Client: What is the starting design, and how does it sit on the DUF5666 domain-containing protein from Paracidovorax wautersii?

Target: MSRPQESKQVWSLEGRYLYPLYSPRGTVEGVLIDVGGTPAQFTFAPHDDDAARAFDAVRAGQQVLVEGTQAPPPRHGAAVHEVYAFERLVAVDGKPHAPQEPVREVNGRVARIHHARHGEPNGVVLDTGDFIHTRPEGYAALRLQPGDAVTAAGPARPLRGAGATGYVIEAHTLNGQPLAGPSPRPQE

Starting binder: QPPPFLRDRTRAKVQIGNDRYYDVEVYIPRSGDNIYVYIYYERDGREYVRRYNLRDLRYFRILEVLPR

In silico complex, binder last:
Amino acid sequence: MSRPQESKQVWSLEGRYLYPLYSPRGTVEGVLIDVGGTPAQFTFAPHDDDAARAFDAVRAGQQVLVEGTQAPPPRHGAAVHEVYAFERLVAVDGKPHAPQEPVREVNGRVARIHHARHGEPNGVVLDTGDFIHTRPEGYAALRLQPGDAVTAAGPARPLRGAGATGYVIEAHTLNGQPLAGPSPRPQE
Amino acid sequence: QPPPFLRDRTRAKVQIGNDRYYDVEVYIPRSGDNIYVYIYYERDGREYVRRYNLRDLRYFRILEVLPR
């Protein structure tokens, strides 16, 4: 039994929230956003109440960053705008929406270079005890050394282990510069 | 003036607004009235595509074309 070829690409689209889309039973089954003058529909998975709830606080005209995969074409008729299978509401008015790992901003000085399991540098540990995790490509471009001042921001989770007092920060900014660049390698 | 069209995905360092992206692929197809800029990158083992309408960008520049 074959199914339509689905895109593996995640479309990350920023635009203005227009309005919700309703099912015939009166539930919210998707949203429409205006991406640079082009409407794009993001349709929720069945029973994805968390997706619908995420948009309850979003008002028409607010800027949203939404992720999804390209949806299969309809069985009957033709779609009149782009349709994506919804995956995530990333940001509203530039502020991150996904609070699974609260975003933290930390300030400190580099105490030491951190190394990944195979020995390559992948960030720094600050004098605050926080581990600023970066991809190796982003790390190399920053040229951080012990003693350097660092301001970094990103999703955070507590470090684990005896004596740990800080967080691992998945840095998406460091000293005002974005670190999230595409890489062909999976993040570890 | 808009940047030259890029008919193939081109590895590059780019600036969009105040943000710099050090290693992405950029695609700027020939099109009708709109000029779309597509930025391809990888995150957590998945390929991501970000699309911009050039008329909505206050600043877009290819800082360096990278070898592939």

Consultant: Every structure, and every gain, loss or tie, is computed rather than measured. The binder's fifth strand pairs with a target strand, through backbone hydrogen bonds from Glu47 and Val49 to the target's Val10 and Ser12. Binder Tyr38 and Val49 lie against target Trp11, while binder Arg46, Arg50 and Arg51 form salt bridges with Glu87, Glu14 and Glu82, respectively.

Client: What does R50H/D56S do to the binder?

Consultant: It ranks worse, so the start remains the working design. Arg50 touches the target's Ser12 and Leu65 besides bridging to Glu14, while loop residue Asp56 only grazes Gly36. The mutant cannot be placed reliably, leaving its contacts unknown.

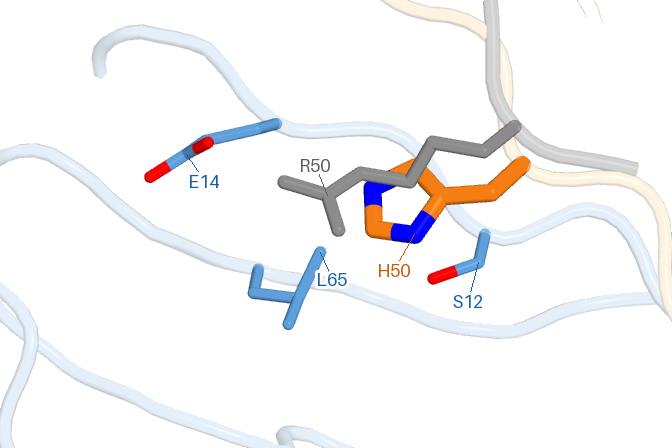
R50H near the target's Ser12, Glu14 and Leu65, with the old side chain gray, the new orange and target residues blue. These views use one predicted model apiece and draw its polar contacts as dashes; some don't hold up in repeat predictions, and the text doesn't count them.

Client: And R46Y/E47P?

Consultant: Predicted affinity is far lower, with no dependable pose. Tyrosine cannot reproduce Arg46's salt bridge to target Glu87, and proline lacks the backbone NH used in strand pairing. Either could matter.

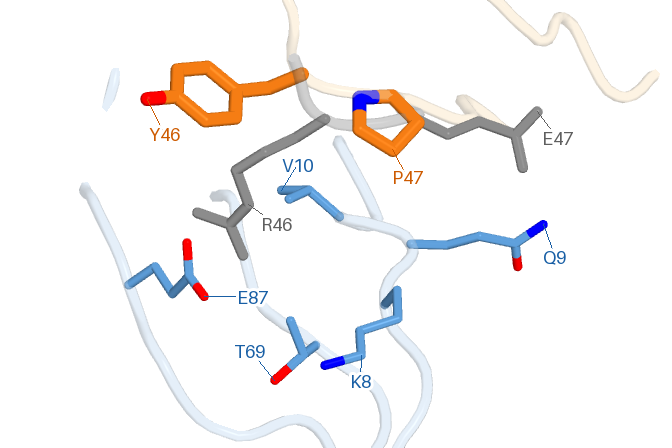
R46Y/E47P overlaid on the earlier pose, near target Gln9, Val10 and Glu87.

Client: How about Q1P/S31I/R51F?

Consultant: The modelled interface improves, and this becomes the working design. The pose shifts, and position 51 trades its salt bridge for contacts with the target's Leu13, Val35, Ala79 and Val80, a nonpolar patch that plausibly suits phenylalanine. In the loops, Ile31 also reaches Ala79, while Pro1 makes no lasting contact. No substitution can be credited alone.

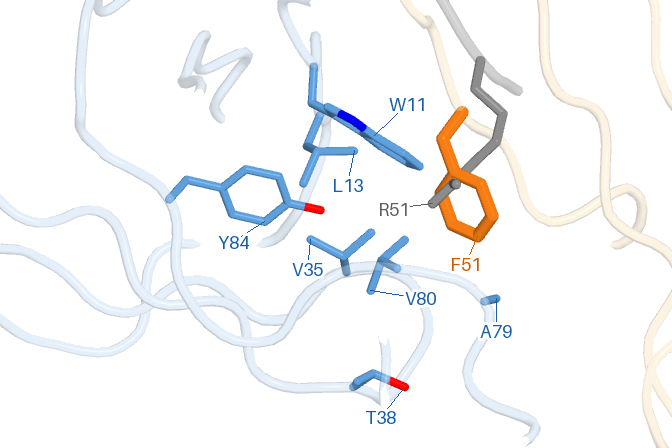
R51F among target Leu13, Val35, Ala79 and Val80.

Client: What about Y48L?

Consultant: It is predicted to be neutral, and Tyr48 stays. Tyrosine rests on target Val10, whereas leucine touches Ser12, so the ring seems dispensable here.

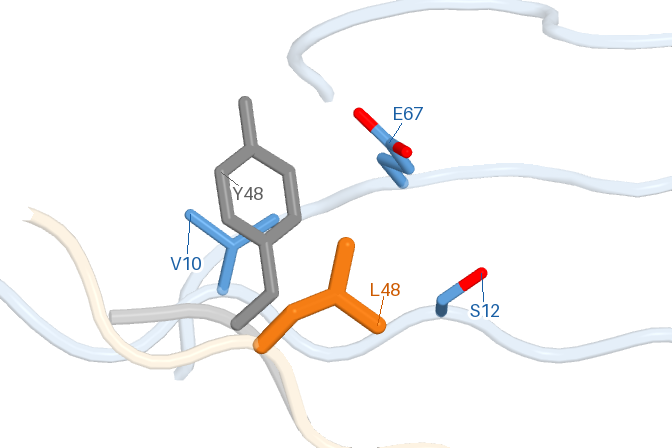
Y48L beside target Val10, Ser12 and Glu67.

Client: And Y38H, on the fourth strand?

Consultant: This mutant ranks worse. Histidine still meets target Trp11 but loses tyrosine's hydrogen bond to the Ala79 backbone, perhaps through shorter reach. New contacts from binder Phe51 and Asp56 apparently do not compensate.

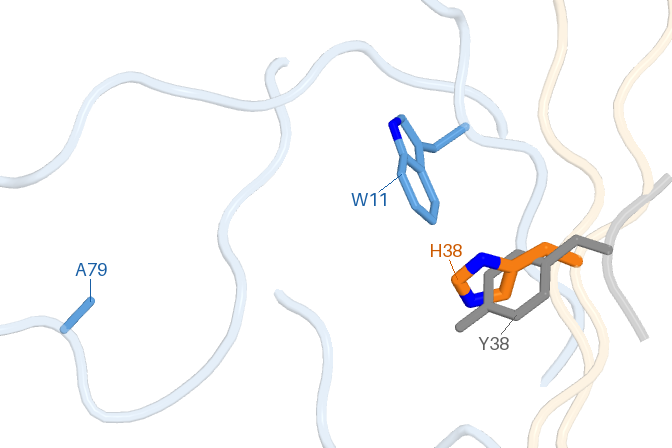
Y38H with target Trp11 and Ala79.

Client: What happens with Y48E/R50N?

Consultant: The modelled interface deteriorates sharply, and the binder's placement is uncertain. The pair removes the ring lying on target Val10 and the charge paired with Glu14. A new glutamate may also sit poorly near the target's Glu67.

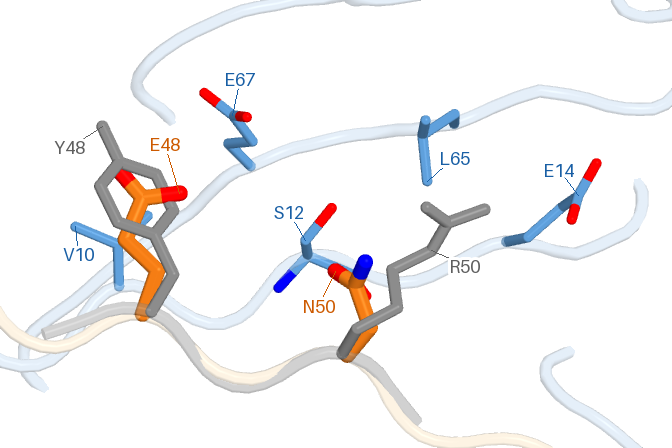
Y48E/R50N superimposed on the earlier pose, near target Val10, Glu14 and Glu67.

Client: And V49I?

Consultant: Predicted affinity is higher, so Ile49 joins the working design. Both residues touch target Gln9 and Trp11 and pair with the Val10 and Ser12 backbone. The extra carbon may fill space better, but the unchanged contacts do not explain the gain.

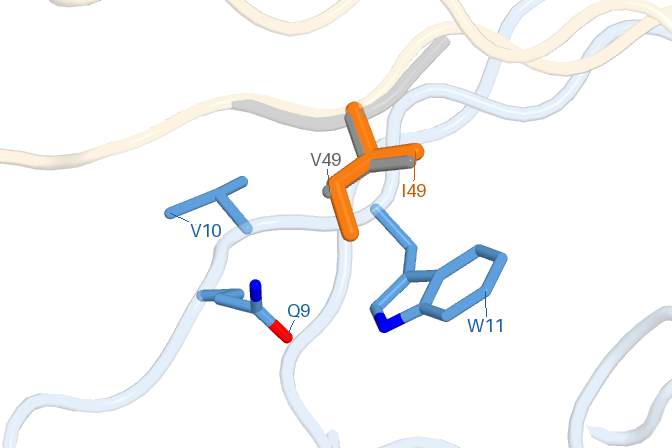
V49I by target Gln9, Val10 and Trp11, with the old binder laid onto the new pose.

Client: What of D23E/E47N?

Consultant: It ranks far worse and yields no trustworthy pose. Loop residue Asp23 has no stable target contact, while Glu47 hydrogen-bonds to target Gln9 and Val10. Asparagine is a poorer strand former, though its role is not isolated.

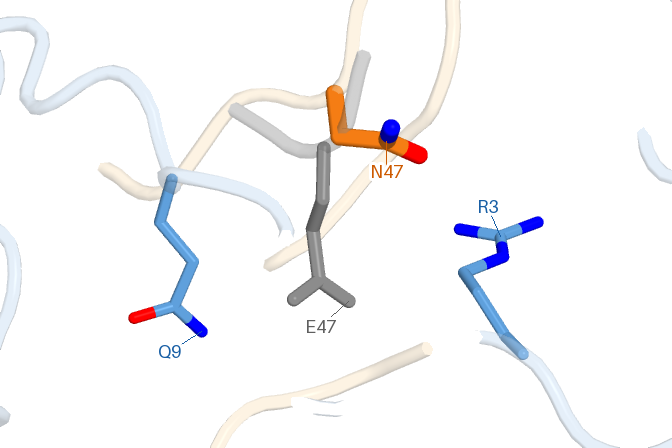
E47N placed on the earlier pose, near target Arg3 and Gln9.

Client: How does Y21F/Y41F fare?

Consultant: Removing these hydroxyls is predicted to be deleterious. Tyr21 makes no lasting target contact, Tyr41 only brushes Ser12, and neither phenylalanine engages. The effect may be indirect: the pose shifts, and binder Arg50 gains a hydrogen bond to Ser12 but loses its bridge to Glu14.

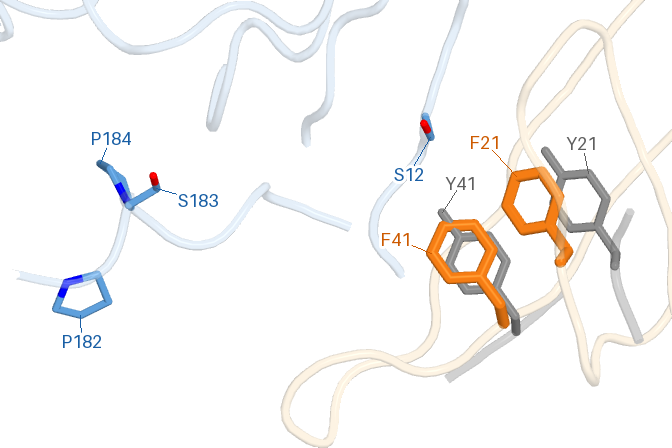
Y21F/Y41F with target Ser12, Pro182, Ser183 and Pro184.

Client: And R50H/Y52S?

Consultant: The mutant ranks better and becomes the working design. In a shifted pose, His50 gives up the salt bridge but hydrogen-bonds to the side chain and backbone of target Ser12. Both His50 and Ser52 rest against Glu14, which Tyr52 hardly reaches, and binder Phe51 gains backbone pairing with Ser12. Since R50H/D56S ranks worse in the starting design, histidine's value probably depends on its surroundings.

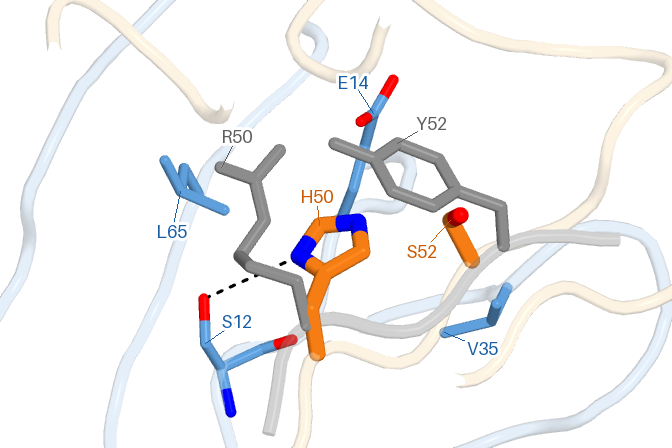
R50H/Y52S near target Ser12, Glu14, Val35 and Leu65.

Client: What does H50Q/D56R do?

Consultant: Predicted affinity is lower. As the pose moves, Gln50 loses the hydrogen bonds to target Ser12 and reaches Pro186 and Gln187. Position 56 swaps a salt bridge with Arg16 for one with Glu14, while binder Tyr36 loses its bond to Thr38 and Arg43 its bridge to Glu67. The new contacts seem not to offset these losses.

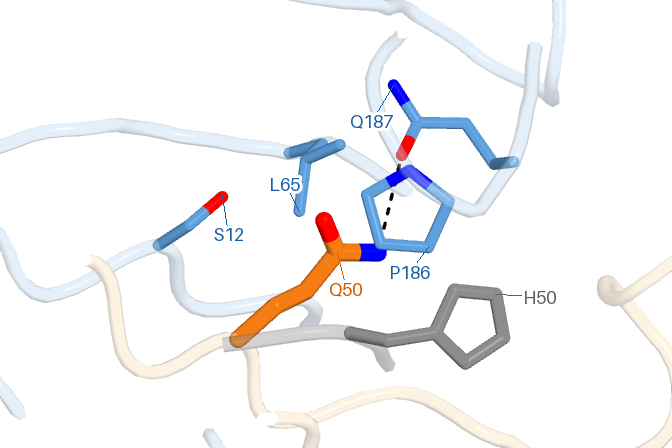
H50Q with target Ser12, Leu65, Pro186 and Gln187, the old binder overlaid on the new pose.

Client: And N34D/H50D?

Consultant: The modelled interface deteriorates greatly, and the pose shifts. Asp50 keeps a hydrogen bond to target Ser12 but loses the one to its backbone, along with the Glu14 contact, possibly through charge repulsion. Loop position 34 loses its faint touch on Gly36.

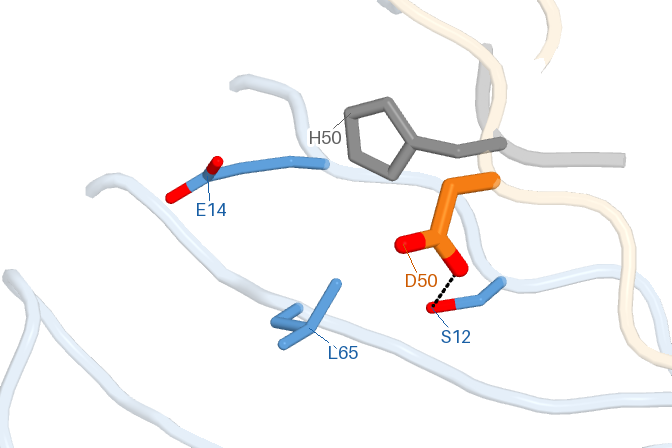
H50D beside target Ser12, Glu14 and Leu65.

Client: How about E47F/F60N?

Consultant: It ranks about the same and is not adopted. Phe47 keeps the backbone bond to target Val10, suggesting that the main chain matters most there. Asn60, on the sixth strand, loses Phe60's backbone bond to Glu14 without an evident net cost.

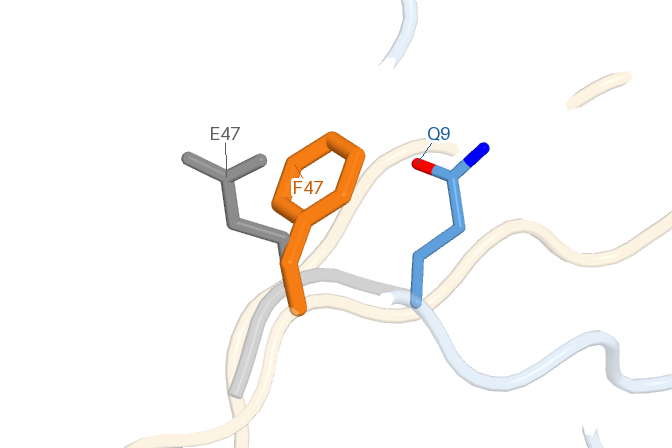
E47F near target Gln9, with the old binder superimposed on the new pose.

Client: And Y36F/Y48L?

Consultant: This pair is predicted to be strongly deleterious. Leu48 still touches target Val10, but Phe36, lacking the hydroxyl, loses tyrosine's hydrogen bond and packing with Thr38. Binder His50 also loses its bonds to Ser12. Y48L alone is neutral in an earlier design, which points tentatively to Y36F.

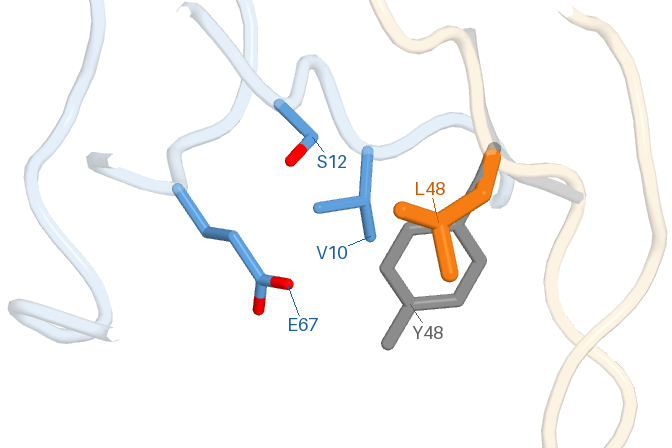
Y48L near target Val10, Ser12 and Glu67.

Client: What about P3L/I49V?

Consultant: The modelled interface improves, giving a new working design. Leu3, in the N-terminal loop, reaches target Trp11, where Pro3 has no steady contact, and Val49 keeps isoleucine's contacts. Binder Tyr59 and Phe60 gain contacts with Val90 and Leu65, and Tyr36 switches from Thr38 to the Gly36 backbone. Given the earlier gain from V49I, Leu3 is the likelier contributor.

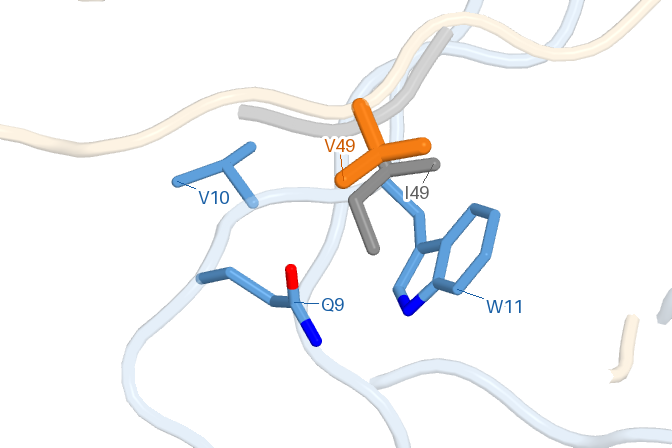
I49V by target Gln9, Val10 and Trp11.

Client: And Y48V/D56S?

Consultant: Predicted affinity is much lower. Tyr48 lies against target Val10 and Glu67, while the smaller valine only skims Val10 and Ser12. Ser56 keeps the backbone bond to Gln63, but binder Pro1 and Leu3 leave Trp11. Lost nonpolar contact may explain the drop.

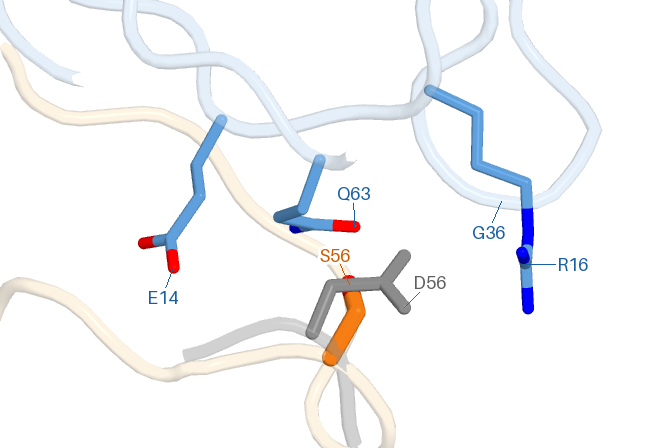
D56S near target Glu14, Arg16, Gly36 and Gln63.

Client: Which design is best overall?

Consultant: The P3L/I49V mutant, which ranks far better than the start and has a confidently predicted interface. Its net substitutions are Q1P/P3L/S31I/R50H/R51F/Y52S.

Final binder: PPLPFLRDRTRAKVQIGNDRYYDVEVYIPRIGDNIYVYIYYERDGREYVHFSNLRDLRYFRILEVLPR

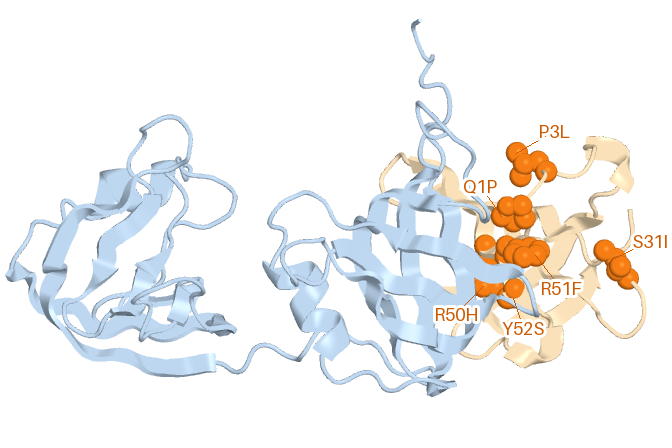
The final complex, with the target pale blue, the binder pale orange and side chains differing from the start as orange spheres.

Client: What does this target want from a binder?

Consultant: The predictions favor a strand whose positions 47, 49 and 51 pair with the backbone of the target's Val10, Ser12 and Glu14. They favor nonpolar cover for target Trp11 from binder Pro1, Leu3, Tyr38, Phe51 and valine or isoleucine at 49, with Phe51 also reaching Leu13 and Val35.

Elsewhere on the binder, they favor hydrogen-bonding tyrosines at 36 and 38, a sizeable hydrophobic residue at 48, and His50 together with a small Ser52 beside target Glu14. Arg46 and Arg43 supply salt bridges to Glu87 and Glu67, while Tyr59 and Phe60 cover Leu65.

They disfavor histidine at 38 and, less certainly because these come only in pairs, proline or asparagine at 47, acidic residues at 48 or 50, valine at 48, and replacing Asp56 with serine or arginine.